Designing an antibody Fv against archaeal translation initiation factor 5A

The target, translation initiation factor 5A from Archaea: MEKLFNSAKELKDGKYILIDDIPCRVVGIDTSKPGKHGAAKMRVTAIGVFDGQKKQWLGPSDQDVEVPIIDRGNAQIVSMNGNVAQLMDTTTFETFELTVPEEMLANAAPGKEVELLSAMGKKAIVRVR

The starting antibody Fv: VH: QVQLQESGPGLVKPSETLSLTCTVSGFSSSEDEWHWVRQAPGKGLEWLGVINGKGRTSYNTPFTSRLTISVDTSKNQFSLKLSSVTAADTAVYYCARDDGGIPIHWGQGTLVTVSS VL: EIVLTQSPDFQSVTPKEKVTITCRASQSVGWNLHWYQQKPDQSPKLLIKHAEFLVSGIPSRFSGSGSGTDFTLTINSLEAEDAATYYCQQSKGGQTTFGQGTKLEIK

Computed backbone of the complex, before any changes:
């Protein structure tokens, strides 16, 4: 598992957070005023990068949160078998298979390049180029 | 804040290639992405494609045979070429900065008219 | 391709009324649905991202809701400056699309 710690106040829209060990992309932050001397309270709304589910984190802005290490990559589609693509990483030349999300299937064909996202031991296709 | 400016000829003859440049001021990285979007007079917005600073592109499917988007990082510029234009390609053309698939900072747009 | 269908295409509205615009996606986009305002001769302006998050500087009378395939933009008390065309946009899957637009005019 690859993760880091950061203070919650460093979170911004588009950054990543682990919520219940699930890597999520931040889509909104609501901050309430602190008392005279307290840390601000934060409500962080994020969407799971692999499951697409909305999740929330609540806590003080000075609390540490876990941040996943995000790896991005590119691969070429070698072949298709239904919704499963045989891929070759364009940098390492490793081959592997991933399921192409339904919304991307019409654009997925041998020779096309895909963008990959890896985090917490999982990998997924996030775009067919 | 990033500022974007489209430039290029306002008039293009049918069958020729429409060519536009978007100049970016402010900071950028090789992973930043930049959109081209157009809007025919009185019509809705139409996404054309996106490019990052490394030249990786994604095009709207109907345009894959006619559209080329390119980048010149030394000049902070992105370019659009649309070949074999017709009157249907008359539109205001916008460039915009990407944020997670969302065009968020738009240029002012430039009208390109395709006419004989 | 994910098609976004807005309703209505056009609406004539009185100031201070509540206005609702809908966007339906042909496939689920999760929360990857965003709303823009475009005034005549201007570039589109992002109002709401990820279905419900108001962009900084946008008046609080604007709100959004929905997930999956059905989304709503609401203007809680319309002001004259809100006369514009509104577009939804989806960002799922690398092939973005816009809805056809909803034009609001002041009665």
């Amino acid at each position: 598992m690859e993760k880091l710690f950061n203070s919650a106040k460093e979170l911004k829209d588009g950054k990543y957070i682990l919520i219940d060990d699930i890597p999520c992309r931040v889509v909104g932050i609501d901050t309430s005023k602190p008392g005279k001397h307290g840390a601000a309270k934060m409500r962080v709304t994020a969407i799971g990068v692999f499951d697409g589910q909305k999740k929330q984190w609540l806590g003080p802005s000075d609390q540490d949160v876990e941040v996943p290490i995000i790896d991005r990559g590119n691969a070429q589609i070698v072949s298709m078998n239904g919704n499963v693509a045989q891929l070759m990483d364009t940098t390492t030349f490793e081959t592997f298979e991933l399921t192409v999300p339904e919304e991307m299937l019409a654009n997925a064909a041998p020779g096309k390049e895909v963008e990959l996202l890896s985090a917490m031991g999982k990998k997924a296709i996030v775009r067919v180029r | 804040q990033v500022q974007l400016q489209e430039s290029g000829p306002g008039l293009v003859k049918p069958s020729e290639t429409l060519s536009l440049t978007c100049t970016v001021s402010g900071f950028s990285s090789s992973e930043d992405e930049w959109h081209w979007v157009r809007q025919a007079p009185g019509k809705g917005l139409e996404w054309l494609g996106v490019i990052n600073g490394k030249g990786r592109t994604s095009y709207n499917t109907p345009f894959t045979s006619r559209l080329t988007i390119s980048v010149d990082t030394s000049k902070n510029q992105f370019s659009l070429k649309l070949s074999s234009v017709t009157a249907a390609d008359t539109a205001v053309y916008y460039c915009a900065r990407d944020d997670g698939g969302i065009p968020i900072h738009w240029g002012q747009g430039t009208l390109v008219t395709v006419s004989s | 391709e994910i098609v976004l269908t807005q309703s209505p295409d056009f609406q004539s509205v009185t100031p201070k009324e509540k206005v609702t615009i809908t966007c339906r996606a042909s496939q689920s986009v999760g929360w990857n649905l965003h709303w823009y305002q475009q005034k005549p001769d201007q570039s589109p302006k992002l109002l709401i991202k990820h279905a419900e998050f108001l962009v900084s500087g946008i008046p609080s009378r604007f709100s959004g809701s929905g997930s999956g395939t059905d989304f709503t933009l609401t203007i809680n008390s319309l002001e004259a400056e809100d006369a514009a065309t509104y577009y939804c946009q989806q960002s799922k899957g690398g092939q973005t699309t816009f809805g056809q637009g909803t034009k609001l005019e002041i009665k």

The site is mostly strands, including Arg25 to Gly28, Ile47, Lys54, Asn74 and Arg127, together with loop residues Asp13 and Arg129 and a helix bearing Glu103. Binder residues carry H: or L: for the heavy or light chain and are numbered sequentially along each. Target residues have no prefix.

All structures and outcomes here are computed predictions, untested by experiment. Each round makes one or more swaps in the reference, the best design so far.

Round 1. Q: What is the net effect of swapping H:arginine 56 to asparagine and L:phenylalanine 53 to serine?
A: A large predicted loss in binding. In the reference, H:Arg56 forms a salt bridge with Glu113 and lies against Asn74 and Arg129, while L:Phe53 covers Val27, Gly28 and Thr45. The variant cannot be placed reliably on the target. Shorter polar side chains probably give up both the charge pair and the ring's packing. The starting design stays.

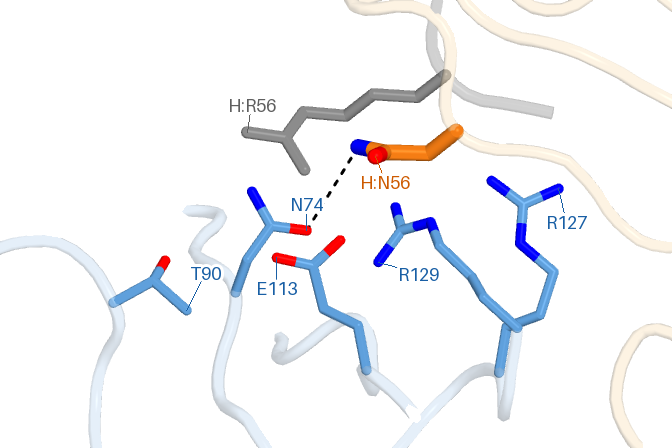
H:arginine 56 to asparagine near Asn74, Glu113 and Arg129, with the old side chain gray, the new one orange and target residues blue. The close-ups each come from a single predicted structure, whose polar contacts are dashed; the text counts only contacts that most of the models share.

Round 2. Q: Is it true, as my colleague thinks, that swapping H:glutamate 33 to tyrosine and L:glycine 94 to glutamine weakens binding?
A: Yes, predicted binding is far poorer. H:Glu33 pairs with Arg127 and Arg129, and L:Gly94 just grazes Arg127. No dependable bound structure emerges for the variant. Tyrosine cannot supply the negative charge, and glutamine may crowd the interface, so either could be responsible. Neither is kept.

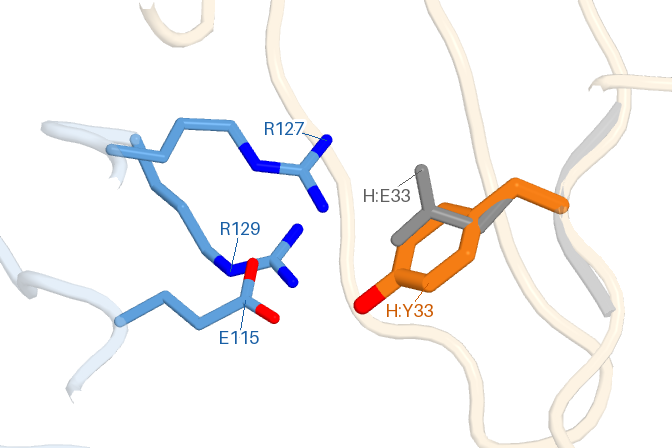
H:glutamate 33 to tyrosine, overlaid on the reference pose beside Glu115, Arg127 and Arg129.

Round 3. Q: Does swapping H:aspartate 99 to phenylalanine and L:lysine 92 to leucine leave binding intact?
A: Yes, and it improves predicted binding. H:Asp99 pairs with Arg25 but sits near the like-charged Asp13, whereas phenylalanine rests on Asp13 and Gly14. L:Leu92 still touches Glu103, without lysine's salt bridge, and L:Gln27 loses contact with that residue. New packing and relief from repulsion may outweigh the lost charge pairs. Both swaps enter the reference.

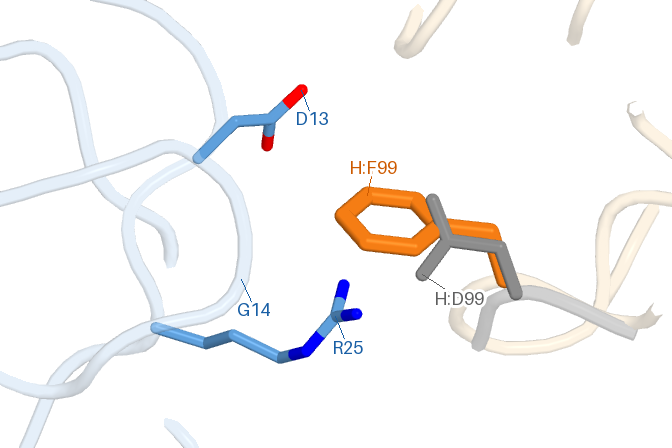
H:aspartate 99 to phenylalanine beside Asp13, Gly14 and Arg25.

Round 4. Q: Would swapping H:serine 58 to alanine and L:leucine 92 to histidine be a step backward?
A: Yes, modelled binding worsens greatly. H:Ser58 brushes Arg127 and Arg129, and L:Leu92 leans on Glu103. Losing the hydroxyl or introducing a polar ring could matter, but the variant's placement is too uncertain to show why it fails. The reference stands.

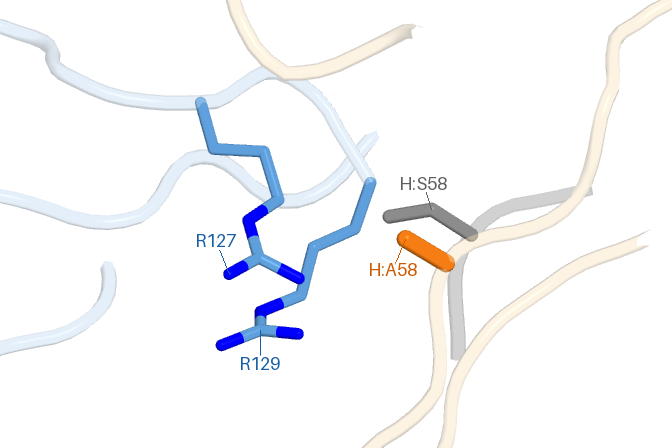
H:serine 58 to alanine beside Arg127 and Arg129.

Round 5. Q: What is the net effect of swapping H:glutamate 33 to threonine, H:serine 58 to aspartate and L:tryptophan 31 to asparagine?
A: A large loss in computed binding, with no trustworthy pose. The swaps remove the acid that pairs with Arg127 and Arg129 and the broad ring lying on Ile47 and Lys54. A new acid at H:58, near the same arginines, apparently does not compensate. All three are dropped.

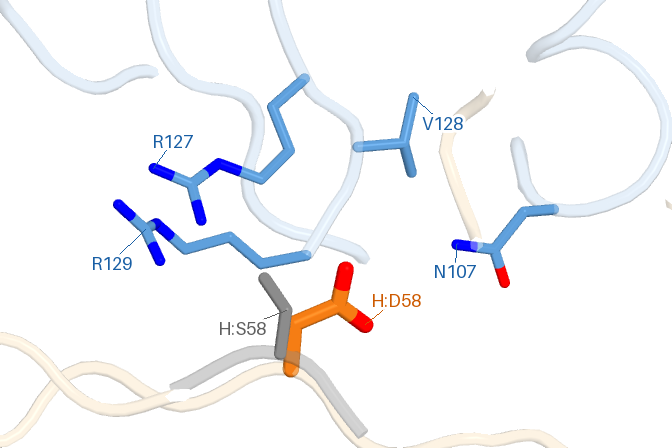
H:serine 58 to aspartate, overlaid on the reference pose near Asn107, Arg127 and Arg129.

Round 6. Q: My colleague expects poorer binding from swapping H:arginine 56 to glutamine, H:phenylalanine 99 to aspartate and L:tryptophan 31 to tyrosine. Do you agree?
A: No, the variant is predicted to bind more strongly. H:Gln56 gives up the Glu113 salt bridge but hydrogen-bonds to Asn74 and stays against Arg129. L:Tyr31 preserves aromatic packing on Ile47 and Lys54. H:Asp99 regains both its Arg25 partner and its like-charged neighbour Asp13. The new hydrogen bond may help, though no swap is isolated. All three carry forward.

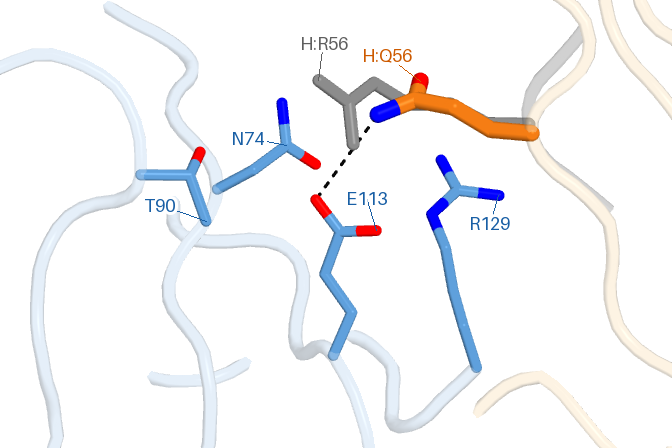
H:arginine 56 to glutamine near Asn74, Glu113 and Arg129.

Round 7. Q: Does binding survive swapping H:glutamate 33 to valine and L:glutamine 27 to arginine?
A: No, predicted binding is severely impaired. Valine cannot keep the salt bridge to Arg127. L:Gln27 touches Glu103 again in this reference, and arginine might seem suited to that acid, but the variant finds no convincing position. This is the third failure involving H:Glu33, suggesting that its charge matters despite nearby Glu115. Both swaps are discarded.

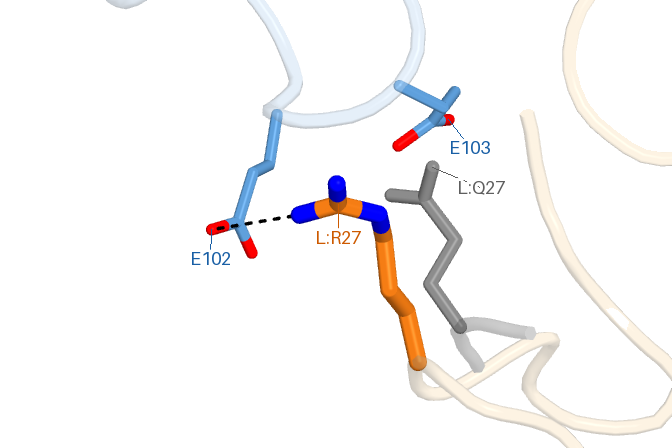
L:glutamine 27 to arginine beside Glu102 and Glu103.

Round 8. Q: Would swapping H:glutamine 56 to arginine and H:serine 58 to threonine set this binder back?
A: Yes, expected binding falls sharply. Both reference residues lie against Arg129, and H:Gln56 also hydrogen-bonds to Asn74. A positive charge beside Arg129 may be unwelcome, yet earlier references accommodate H:Arg56. Without a reliable structure the cause stays open, and neither swap is kept.

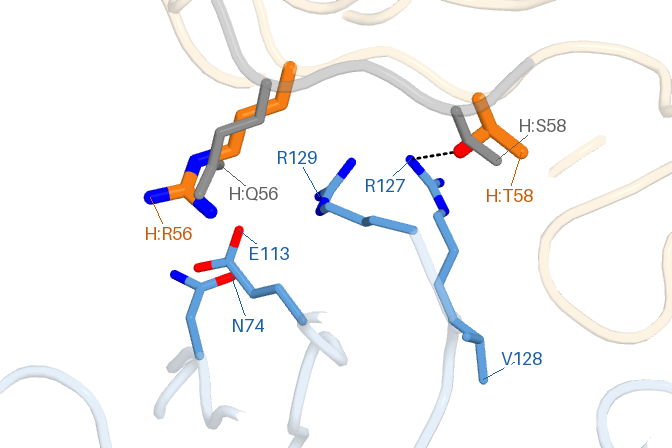
H:glutamine 56 to arginine and H:serine 58 to threonine near Asn74, Glu113, Arg127 and Arg129.

Round 9. Q: What is the net effect of swapping H:aspartate 98 to glutamate alone?
A: A large predicted loss. The aspartate makes no lasting target contact, while the longer glutamate forms a salt bridge with Arg127. These contacts do not explain the result. Perhaps the extra length disturbs the binder's loop or competes with H:Glu33 for that arginine. H:Asp98 stays.

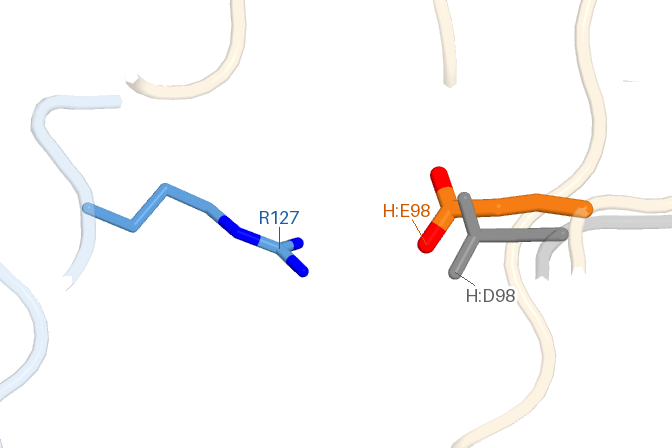
H:aspartate 98 to glutamate beside Arg127.

Round 10. Q: Is it true, as my colleague suspects, that swapping L:glycine 93 to tryptophan weakens binding?
A: Yes, modelled binding is much weaker. The glycine lightly touches Met104 and Val126 to Val128. Tryptophan lies against Pro101, Glu103 and Met104, and the binder shifts. L:Tyr31 gains contacts with Gly52 and Gln53, and L:His50 with Ile47, but L:Phe53 leaves Gly28 and L:Leu92 leaves Glu103. The original pose probably lacks room for the ring, and glycine is retained.

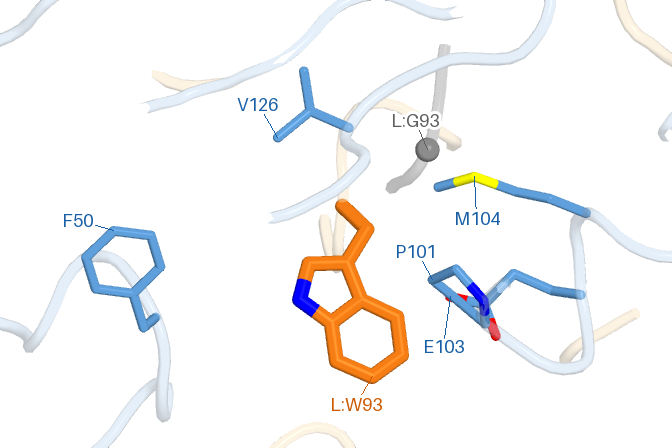
L:glycine 93 to tryptophan near Pro101, Glu103 and Met104.

Round 11. Q: Does swapping H:serine 58 to threonine and H:aspartate 99 to phenylalanine leave binding intact?
A: Yes, and computed binding improves. Threonine keeps serine's contact with Arg129. Phenylalanine again trades the Arg25 salt bridge for packing on Asp13, plausibly easing repulsion. Credit cannot be divided, but H:Thr58, part of the losing pair in round 8, is evidently acceptable here. Both join the reference.

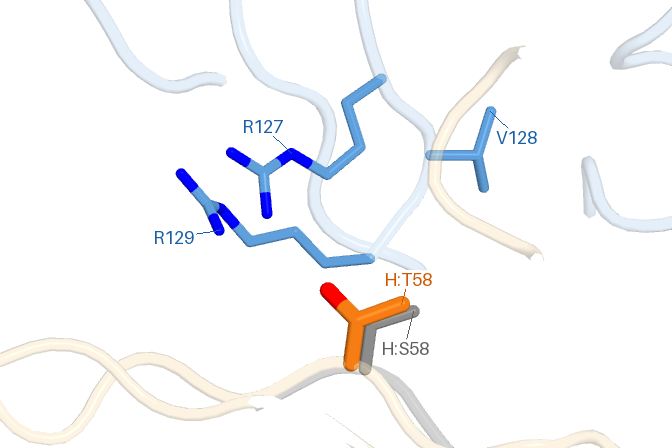
H:serine 58 to threonine beside Arg127, Val128 and Arg129.

Round 12. Q: Would swapping L:threonine 96 to tryptophan be a step backward?
A: Yes, predicted binding worsens greatly. Neither side chain holds a contact with the target, so the added bulk probably acts by rearranging the binder. H:Thr58 loses Arg129 and H:Phe99 loses Asp13. H:Glu31 gains salt bridges to Arg25 and Arg72, and H:Ile102 reaches Asp13, apparently without making up the difference. The reference is unchanged.

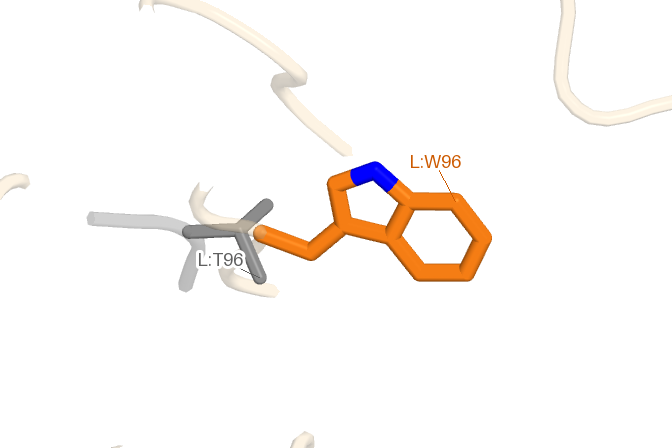
L:threonine 96 to tryptophan, with no target residue close enough to draw.

Round 13. Q: What is the net effect of swapping H:glycine 100 to methionine?
A: A net gain in predicted binding. Glycine scarcely reaches Arg25, whereas methionine settles against Arg25 and Gly14. H:Phe99 also gains contact with Gly14, and L:Lys49 hydrogen-bonds to the Val27 backbone. The flexible, nonpolar side chain seems to fill unused space. This swap earns the credit alone and is kept.

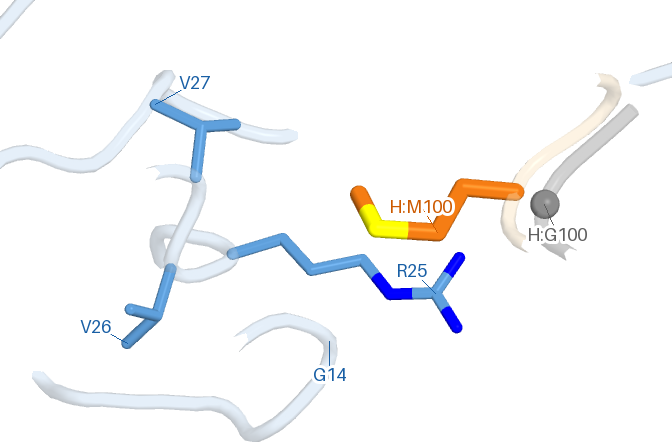
H:glycine 100 to methionine near Gly14, Arg25 and Val27.

Round 14. Q: My colleague thinks swapping H:glutamine 56 to arginine, H:phenylalanine 99 to tyrosine and L:serine 91 to glycine weakens binding. Is that so?
A: Yes, predicted binding is poorer. H:Arg56 recovers the Glu113 salt bridge but loses the hydrogen bond to Asn74. H:Tyr99 hydrogen-bonds to Asp13 instead of packing there and on Gly14. H:Met100 also leaves Gly14, while H:Thr58 gains a hydrogen bond to Arg129. L:91 has no stable target contact either way. The new polar contacts may be worth less than what they replace, and none of the swaps is kept.

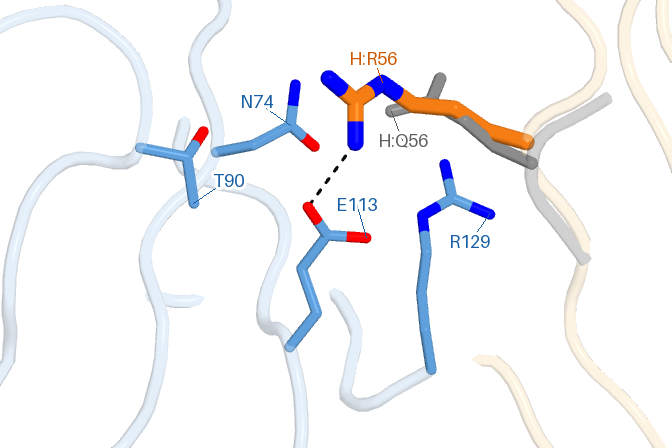
H:glutamine 56 to arginine near Asn74, Glu113 and Arg129.

Round 15. Q: Does swapping H:methionine 100 to tyrosine and L:tyrosine 31 to glutamine leave binding intact?
A: No, computed binding is badly impaired. Both positions keep their packing partners and add hydrogen bonds to the target backbone, H:Tyr100 at Gly14 and L:Gln31 at Gly52. L:Ile2 and L:Gln27 also gain interactions with Glu103. However, H:Phe99 loses Gly14 and L:Lys49 loses its bond to Val27. The contacts hardly explain so large a drop, though a rigid ring at H:100 or a missing one at L:31 may fit less snugly. The reference holds.

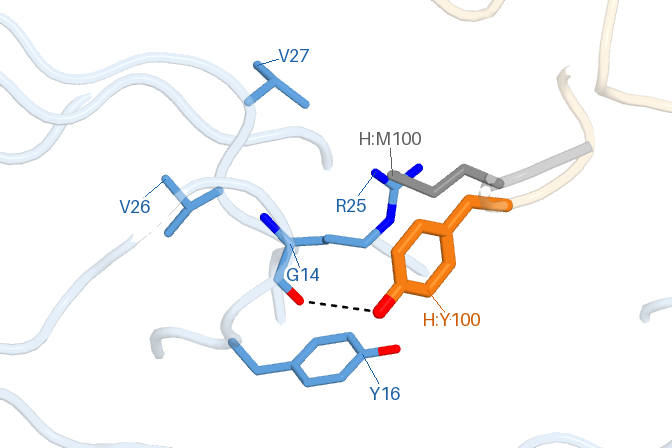
H:methionine 100 to tyrosine near Gly14, Tyr16 and Arg25.

The best design overall comes from round 13: VH: QVQLQESGPGLVKPSETLSLTCTVSGFSSSEDEWHWVRQAPGKGLEWLGVINGKGQTTYNTPFTSRLTISVDTSKNQFSLKLSSVTAADTAVYYCARDFMGIPIHWGQGTLVTVSS VL: EIVLTQSPDFQSVTPKEKVTITCRASQSVGYNLHWYQQKPDQSPKLLIKHAEFLVSGIPSRFSGSGSGTDFTLTINSLEAEDAATYYCQQSLGGQTTFGQGTKLEIK

It differs from the start by H:Gln56, H:Thr58, H:Phe99, H:Met100, L:Tyr31 and L:Leu92. It is predicted to bind far better, with a confidently modelled interface.

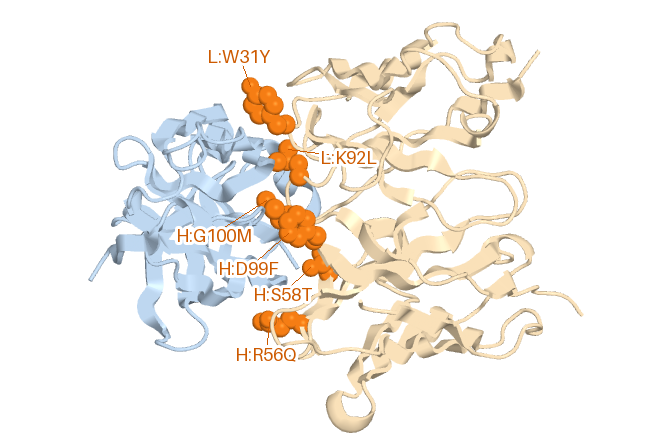
The final complex, with the target pale blue, the binder pale orange and side chains that differ from the start as orange spheres.

What does this target want from a binder? The predictions favor nonpolar packing over Asp13, Gly14 and Arg25, from phenylalanine at H:99 and especially methionine at H:100, the only gain traced to a single swap. Around Asn74, Arg127 and Arg129, they favor an acid at H:33, a neutral amide at H:56 and a small hydroxyl side chain at H:58. On the light chain, they favor aromatic rings at L:31 over Ile47 and Lys54 and at L:53 over Val27, with leucine at L:92 against Glu103. These other preferences rest on combined swaps. The salt bridges from L:Lys49 to Asp13 and L:Glu52 to Lys54 appear in both the starting and final designs, but those positions are never varied.

The predictions argue against tryptophan at L:93 or L:96, lengthening H:Asp98 and removing the charge at H:33. They also caution against judging a swap by a new salt bridge or hydrogen bond, since several variants gain one and still lose predicted binding.